# Changing a nanobody against ferrous iron transport protein A

Target, archaeal ferrous iron transport protein A: MNSRYERLSNAPENLELKIVRINSRNPIVRRKLMDLGLLPGTKVKIVRRAPLGDPIEISVKGYQLSLRICEAEHVIVAENGKVKQHDSTSFPKRR

Starting nanobody binder, numbered sequentially along the chain: EVQLVESGGGLVQAGGSLRLSCVASGINSSLDYMAWYRQPPGNERDWVATIGPKGTDYADSVKGRFTVSRDNAKNTLYLQMNSLEPEDTATYYCWDLFRDIWGQGTLVTVSS

Predicted structure:
């Protein structure tokens, strides 16, 4: 259950989520997502998926935008409070 | 390369205040998109606050008690923590969203 909510690309429709991290090593992707307002703390909801599953339309900050799955997979989300559980894809591990 | 170093953690009584600092080394750094996270003992890292060009946002559990600020001349991000509670005990980390760089963390222990 928690792993399904870790990436926005895999999240259920019509579930209010909160962004907890952007997980991409590609600075162009991170900049695009940040410029779209997709920052930690921002509430998002998937309002629909295209028939083939890509792109998705999300509601954020009172507006809607389309996001490709290859972009959305880098947006890490959780229901309020659920990120506290063993999220292996959200945060760097200590070395 | 840019590195982030948190400091200011320590032992504080409940109801007290503490200010954490996150200094970015790398003198050409911009701190436009930054965040604070915390990891309570035995738990995963939780989002605390985000600061961007358009403002700040806070987790509900800290809203009204914690304030994020930034001093770009010093390449430093601050977390002012007031009215501390034992539940605020955690290692606090700063994160540079644009560069995807984390600090090493600073421990805050709040005693009752």
């Amino acid at each position: 259950m928690n792993s399904r909510y870790e990436r926005l690309s895999n999240a259920p429709e019509n579930l209010e989520l909160k962004i907890v991290r952007i997980n991409s090593r590609n600075p162009i992707v991170r900049r695009k997502l940040m410029d779209l307002g997709l920052l930690p703390g921002t509430k998002v909801k998937i309002v629909r998926r295209a028939p083939l599953g890509d792109p998705i339309e999300i509601s954020v900050k009172g507006y809607q935008l389309s996001l490709r799955i290859c972009e959305a997979e880098h947006v890490i989300v959780a229901e309020n409070g659920k990120v506290k559980q063993h999220d292996s894809t959200s945060f760097p591990k200590r070395r | 390369e840019v590195q982030l170093v948190e400091s200011g953690g320590g032992l504080v009584q409940a109801g007290g205040s503490l200010r954490l600092s996150c200094v970015a080394s790398g003198i050409n750094s911009s701190l436009d998109y930054m965040a604070w996270y915390r990891q309570p003992p035995g738990n995963e890292r939780d989002w605390v606050a985000t600061i961007g060009p358009k403002g700040t946002d806070y987790a509900d559990s800290v809203k009204g008690r914690f304030t994020v600020s930034r001093d770009n001349a010093k390449n430093t991000l601050y977390l002012q923590m007031n009215s501390l509670e034992p539940e605020d005990t955690a290692t606090y980390y700063c994160w540079d969203l644009f560069r995807d760089i984390w600090g090493q963390g600073t421990l805050v222990t709040v005693s009752s």

The structures and binding effects described here, however plausible, are predictions and have not been measured.

1. Tyr33→Phe with Leu97→Arg in the binder would impair recognition of the target. True? Result: True, predicted recognition is severely impaired. In the starting binder, Tyr33 in CDR1 rests against target Met34 and Leu39. Leu97 in CDR3 touches target Met34 and Pro40, and its backbone hydrogen-bonds to target Arg30. The variant cannot be placed reliably on the target. A charged arginine may suit this nonpolar patch poorly, but its effect cannot be separated from the loss of the tyrosine hydroxyl. The starting design remains the current lead.

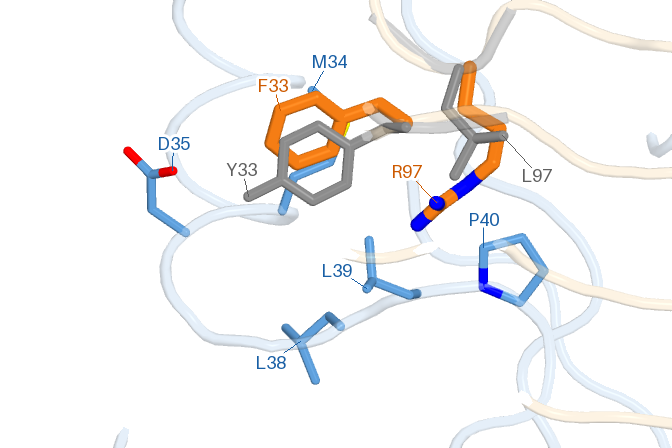
Tyr33→Phe and Leu97→Arg are overlaid on the earlier pose near target Met34, Leu39 and Pro40, with old side chains gray, new ones orange and target residues blue. Dashes in these pictures mark polar contacts in a single prediction; the discussion ignores those that don't recur across predictions.

2. How would you characterise the effect of Leu97→His on binding? Result: Unfavourable, as predicted binding suffers greatly. No dependable pose emerges, so the histidine's contacts are unknown. This single change shows that binder position 97 is sensitive in its own right. A rigid, polar ring probably fits against target Met34 and Pro40 less well than aliphatic leucine does. Leu97 stays.

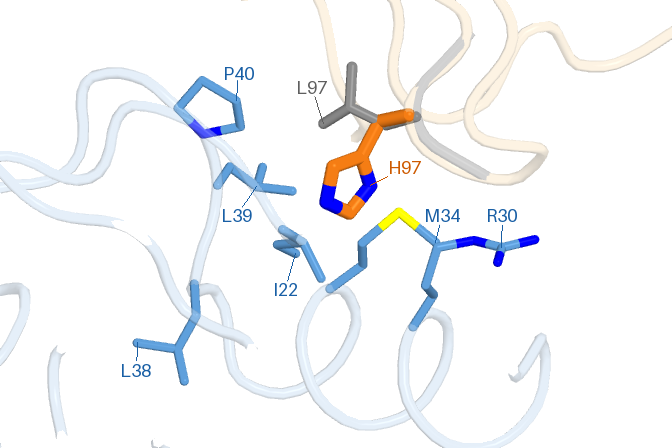
Leu97→His is overlaid on the earlier pose near target Arg30, Met34 and Pro40.

3. What happens to binding when the binder carries Tyr33→Met and Leu97→Glu? Result: Binding is predicted to deteriorate sharply. Both original residues touch target Met34, and the variant's position is again uncertain. Burying a carboxylate on a nonpolar surface is generally costly, although removing the aromatic ring at 33 could also contribute. Neither change is kept.

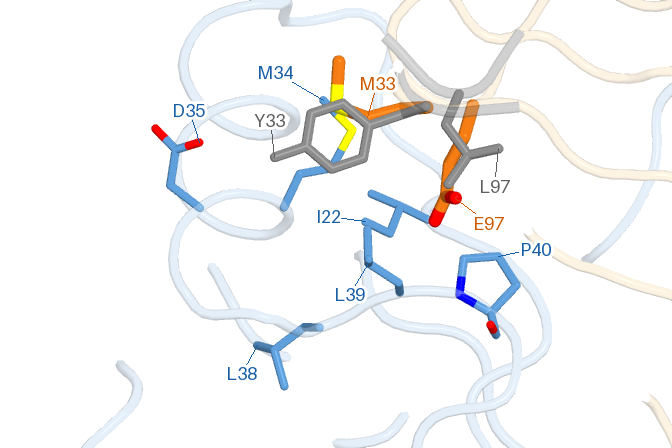
Tyr33→Met and Leu97→Glu are overlaid on the earlier pose near target Met34, Leu39 and Pro40.

4. How does a binder with Asp100→Val compare with the current lead? Result: It roughly matches the lead in predicted binding. Asp100 in CDR3 forms a salt bridge with target Arg21 and touches target Arg30. Valine gives up the bridge, keeps the Arg30 contact and reaches target Pro92. As the binder shifts, its Trp95 trades target Arg21 for Phe91 and Pro92, so new nonpolar contacts may offset the lost charge pair. The lead keeps Asp100.

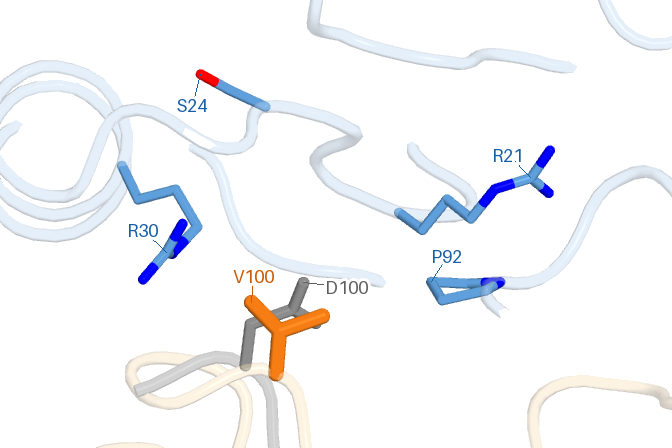
Asp100→Val is shown with target Arg21, Arg30 and Pro92.

5. Which label fits Leu97→Val: beneficial, detrimental or neutral? Result: Beneficial, according to the prediction. Valine preserves leucine's contacts with target Met34 and Pro40 and the backbone hydrogen bond to target Arg30. The pose adjusts, bringing binder Phe98 against target Pro27 and taking binder Tyr37 away from target Phe91. A shorter side chain that is still aliphatic may let CDR3 settle more snugly. The Val97 design becomes the current lead.

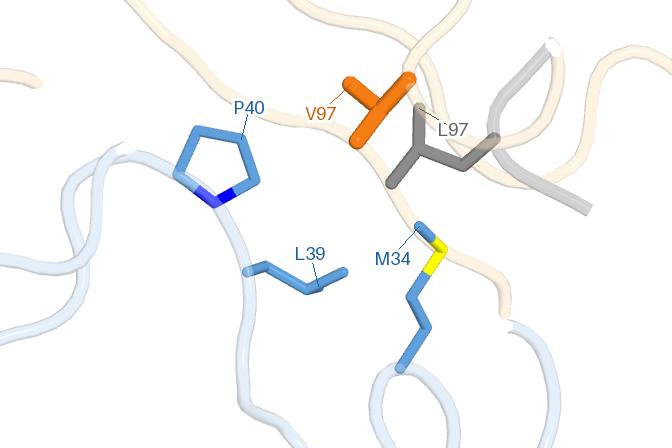
Leu97→Val is shown with target Met34, Leu39 and Pro40.

6. Does Thr50→Gly with Phe98→Asp strengthen the binder's hold? Result: No, predicted binding gets much weaker. Thr50 in CDR2 touches target Leu39 and hydrogen-bonds to the backbone of target Pro40. Phe98 in CDR3 lies across target Pro27, Arg30, Arg31 and Met34. The variant yields no trustworthy pose, but glycine has no hydroxyl to offer, and aspartate lacks a broad nonpolar face, however attractive the nearby arginines look. Either loss could be responsible, and both changes are dropped.

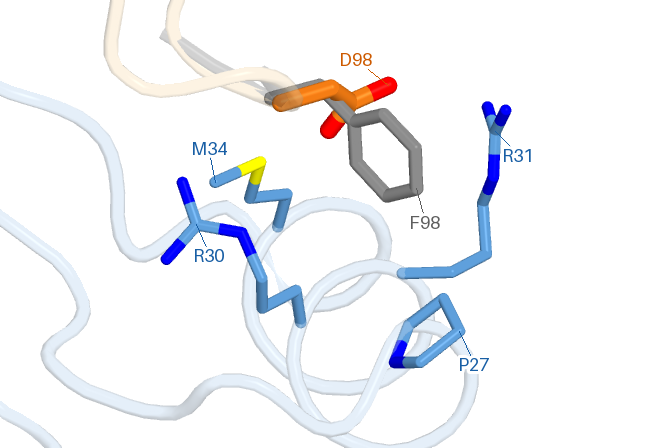
Phe98→Asp is overlaid on the earlier pose near target Pro27, Arg30, Arg31 and Met34.

7. Trp95→Asp with Phe98→Trp would impair recognition of the target. True? Result: True, and the predicted loss is large. Trp95 in CDR3 leans on target Arg21 and Pro40, whereas aspartate makes no lasting contact. Binder Trp98 still meets target Arg31 and Met34 and keeps the backbone bond to Arg30, but loses the packing against Pro27 and Arg30. In the shifted pose, binder Asp100 gains a salt bridge to target Arg21, apparently too little to repay the packing lost at the two sites. The lead is unchanged.

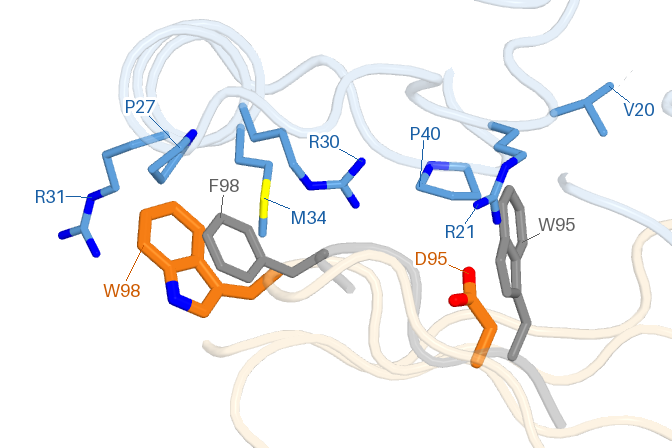
Trp95→Asp and Phe98→Trp are shown with target Arg21, Pro27, Arg31, Met34 and Pro40.

8. How would you characterise the effect of Tyr33→Leu with Ile101→Leu? Result: Strongly unfavourable for predicted binding. In the current lead, Tyr33 also hydrogen-bonds to target Asp35. Leucine retains the contacts with target Met34 and Leu39 but cannot make that bond. The binder moves, losing the hydrogen bond from its Trp47 to the target Pro40 backbone and the salt bridge from its Asp57 to target Lys61. Position 101 in CDR3 has no stable target contact before or after, which makes 33 the likelier cause without proving it. Both changes are discarded.

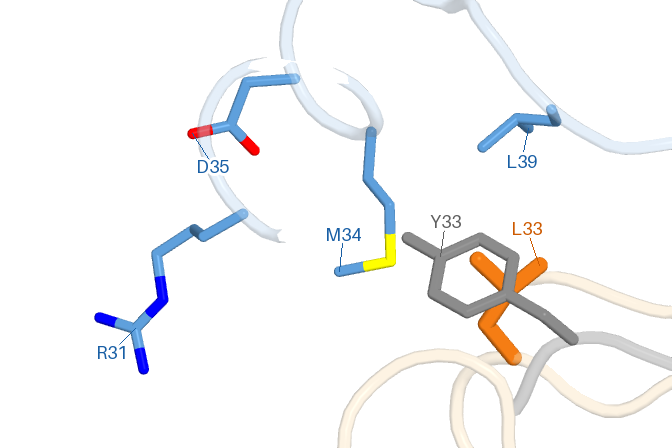
Tyr33→Leu is shown with target Met34, Asp35 and Leu39.

9. What happens to binding when the binder carries Gly55→Thr? Result: Binding is expected to deteriorate. Neither residue at this CDR2 position holds a contact with the target, so direct interactions do not explain the outcome. Glycine permits backbone shapes that threonine disfavours, and the loop may be disturbed. Consistent with that, the pose shifts and binder Tyr33 and Trp47 lose their hydrogen bonds to target Asp35 and Pro40, respectively. Gly55 stays.

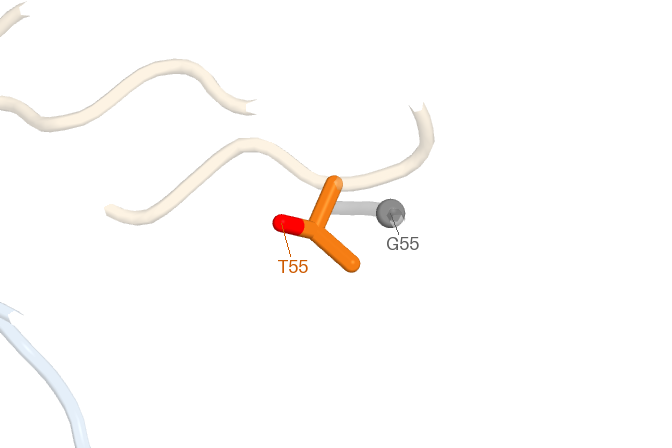
Gly55→Thr is shown, with no target residue near enough to draw.

10. How does a binder with Thr50→Ile and Phe98→Ile compare with the current lead? Result: It is predicted to underperform by a wide margin. Ile50 touches target Pro40 but loses threonine's hydrogen bond to that backbone and its contact with target Leu39. Ile98 keeps the backbone bond to target Arg30, yet its packing shrinks to target Arg31. Nonpolar character alone seems insufficient, though the blame cannot be divided between the sites. Neither change goes forward.

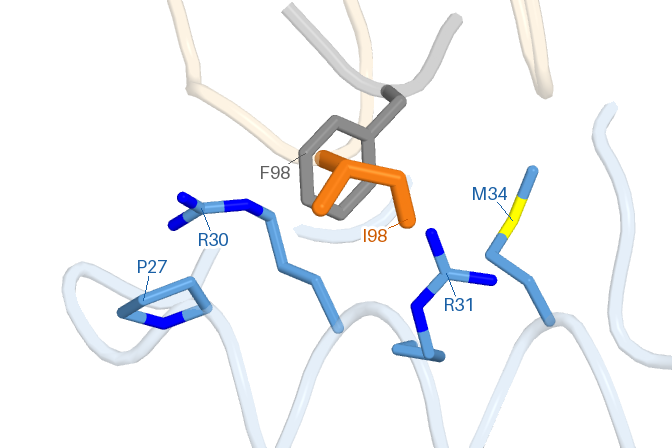
Phe98→Ile is shown with target Pro27, Arg30, Arg31 and Met34.

11. Which label fits Tyr33→Asp with Lys54→Tyr: beneficial, detrimental or neutral? Result: Highly detrimental to predicted binding. The variant has no reliable placement, so any explanation rests on the old contacts. Aspartate removes the ring that covers target Met34 and Leu39 and could repel target Asp35. Lys54 in CDR2 only grazes Asp35, but losing its positive charge might add to the mismatch. The lead stands.

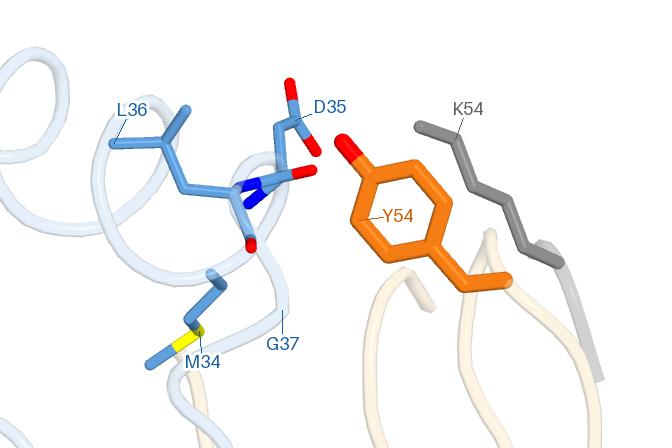
Lys54→Tyr is overlaid on the earlier pose near target Met34, Asp35 and Leu36.

12. Does Tyr33→Gly with Thr50→Ile strengthen the binder's hold? Result: No, modelled binding is far weaker. The new contacts cannot be assigned with confidence. Both original side chains combine packing against target Leu39 with a hydrogen bond, and neither replacement has a hydroxyl. Losing that combination is a plausible cause, although this step isolates neither change. Both are set aside.

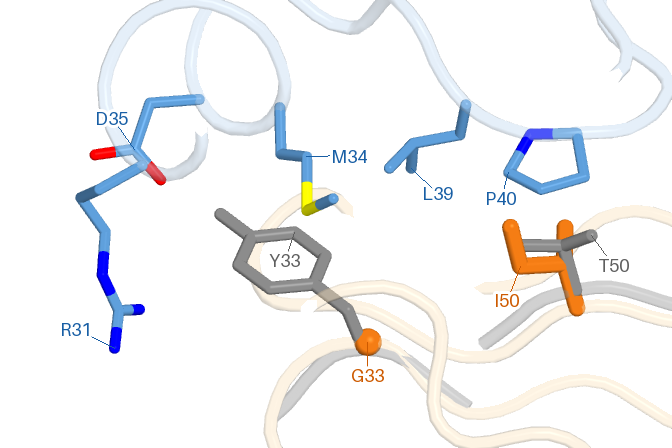
Tyr33→Gly and Thr50→Ile are overlaid on the earlier pose near target Met34, Asp35, Leu39 and Pro40.

13. Pro53→Arg would impair recognition of the target. True? Result: Not true; recognition is predicted to improve. Pro53 in CDR2 makes no consistent contact, while the long arginine side chain reaches target Asp35 and forms a salt bridge. It also comes near the positive charge of target Arg31, but the attraction appears to outweigh that repulsion. The current lead now carries Arg53 and Val97.

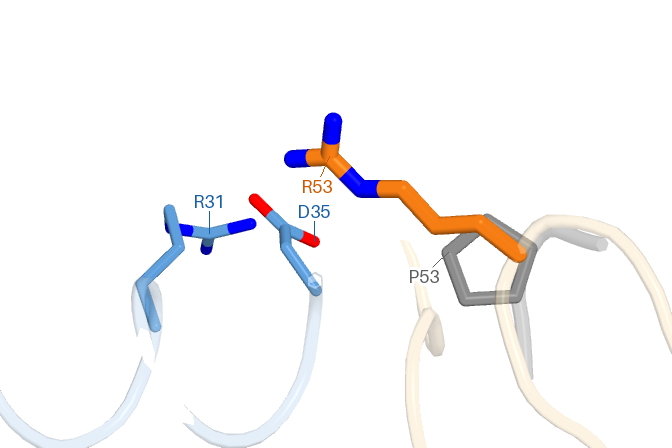
Pro53→Arg is shown with target Arg31 and Asp35.

14. How would you characterise the effect of Thr50→Ser on binding? Result: Neutral, with predicted binding essentially unaltered. Serine keeps the hydrogen bond to the backbone of target Pro40 and loses the contact with target Leu39. This suggests that threonine's methyl group is dispensable and that the hydroxyl may be the more useful part. The lead retains Thr50.

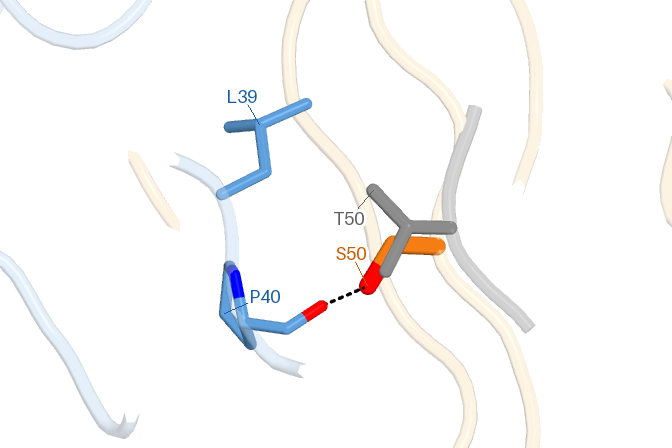
Thr50→Ser is shown with target Leu39 and Pro40.

15. What happens to binding when the binder carries Arg99→Ser? Result: Predicted binding deteriorates greatly. Arg99 in CDR3 merely brushes target Arg30, and serine has no persistent contact, a difference too small to explain the outcome. The damage may be indirect: as the pose shifts, binder Arg53 loses its salt bridge to target Asp35 and binder Phe98 leaves target Pro27. The lead is unchanged.

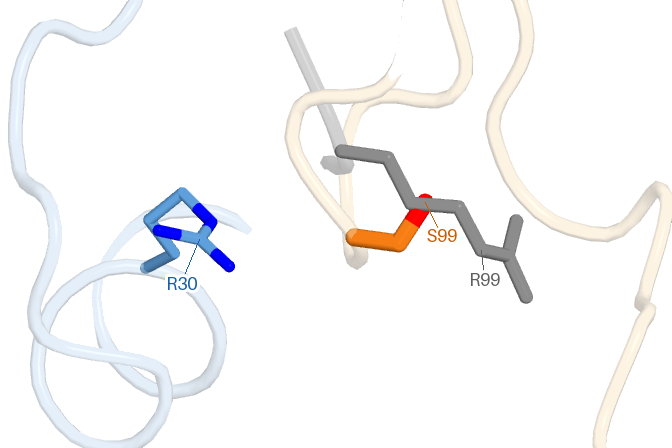
Arg99→Ser is shown with target Arg30.

16. How does a binder with Arg99→Ser and Asp100→His compare with the current lead? Result: It is predicted to outperform the lead. Asp100 by now only skims target Arg30. Histidine nestles against target Arg21, Ser90 and Phe91 and hydrogen-bonds to the backbones of target Ile22 and Thr89, while position 99 swaps a faint contact with Arg30 for one with Phe91. The binder repositions, bringing its framework residues Tyr37 and Glu44 against target Gln85 and Lys84, though its Val97 loses the backbone bond to Arg30. Since Ser99 alone is harmful in step 15, His100 accounts for the gain in this background, probably because its ring can both pack and hydrogen-bond. Both changes join the current lead.

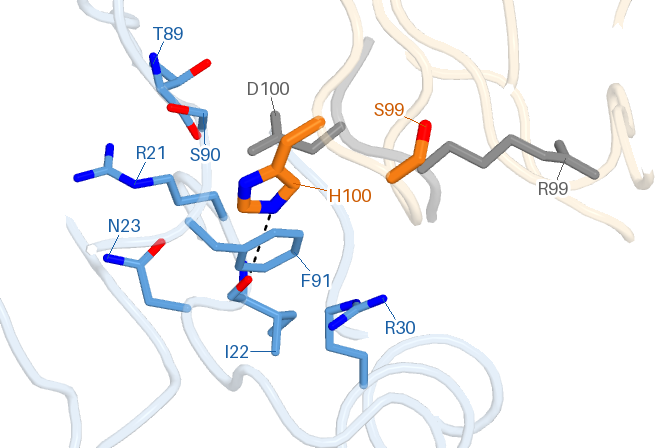
Arg99→Ser and Asp100→His are shown with target Arg21, Ile22, Thr89, Ser90 and Phe91.

17. Which label fits Arg53→Phe with His100→Tyr: beneficial, detrimental or neutral? Result: Detrimental, with a large predicted loss. Phe53 removes the like charge near target Arg31 but finds no steady partner. Tyr100 abandons histidine's contacts, instead hydrogen-bonding to target Asn23 and lying along Asn23, Ser24, Arg25 and Arg30. The pose moves, and binder Tyr33 and Tyr37 lose their hydrogen bonds to target Asp35 and Gln85. Tyrosine may be too large for the histidine site, although the change at 53 could share the blame. Neither is kept.

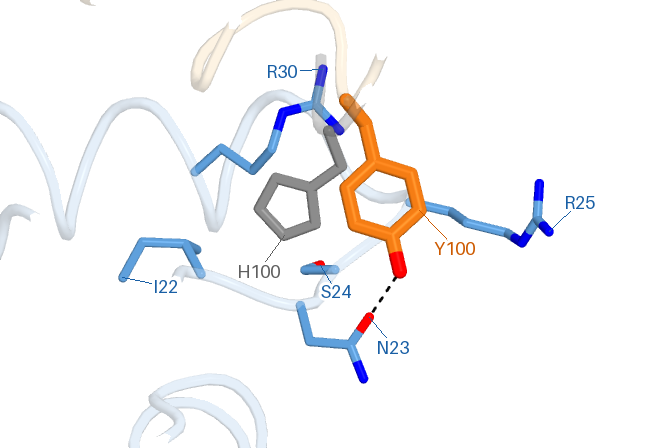
His100→Tyr is shown near target Asn23, Ser24, Arg25 and Arg30, with the old binder overlaid on the new pose.

The best design overall comes from step 16 and carries Pro53→Arg, Leu97→Val, Arg99→Ser and Asp100→His. It is predicted to bind far better than the starting nanobody, and its interface is modelled with confidence.

Final sequence: EVQLVESGGGLVQAGGSLRLSCVASGINSSLDYMAWYRQPPGNERDWVATIGRKGTDYADSVKGRFTVSRDNAKNTLYLQMNSLEPEDTATYYCWDVFSHIWGQGTLVTVSS

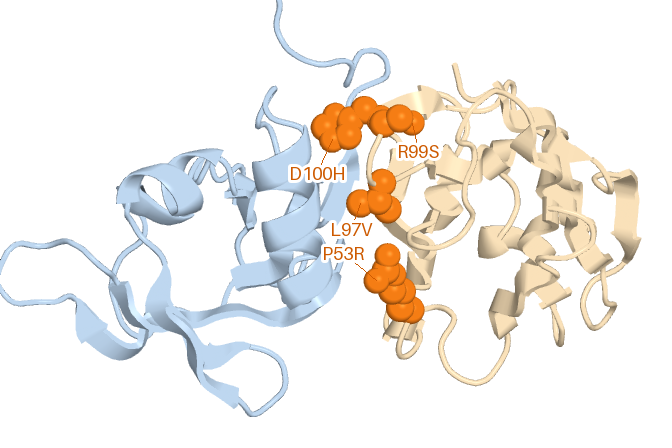
The final complex is shown with the target pale blue, the binder pale orange and the side chains that differ from the start as orange spheres.

The predictions favour a binder that covers target Met34, Leu39 and Pro40 with nonpolar groups and makes hydrogen bonds around them. Binder position 97 does best with a compact aliphatic side chain, valine ahead of leucine. Position 50 accepts either threonine or serine, each bonding to the target Pro40 backbone. Histidine at 100, tested only alongside Ser99, links the target segments around Ile22 and Thr89. Arginine is favoured at 53, although its salt bridge to target Asp35 is absent from the final pose.

The binder's aromatic Tyr33, Trp95 and Phe98 appear worth preserving, with the caution that each is changed only in pairs. The framework also carries part of the modelled interface: binder Tyr37 and residues 44 to 47 engage the target between Val83 and Asp87, and Trp47 covers target Pro40 and Gly41 as well.

The predictions disfavour histidine at binder position 97, threonine in place of Gly55, and Ser99 without His100. On the weaker evidence of paired changes, they also argue against charge at 97, aspartate in place of the interface aromatics, and tyrosine at 100.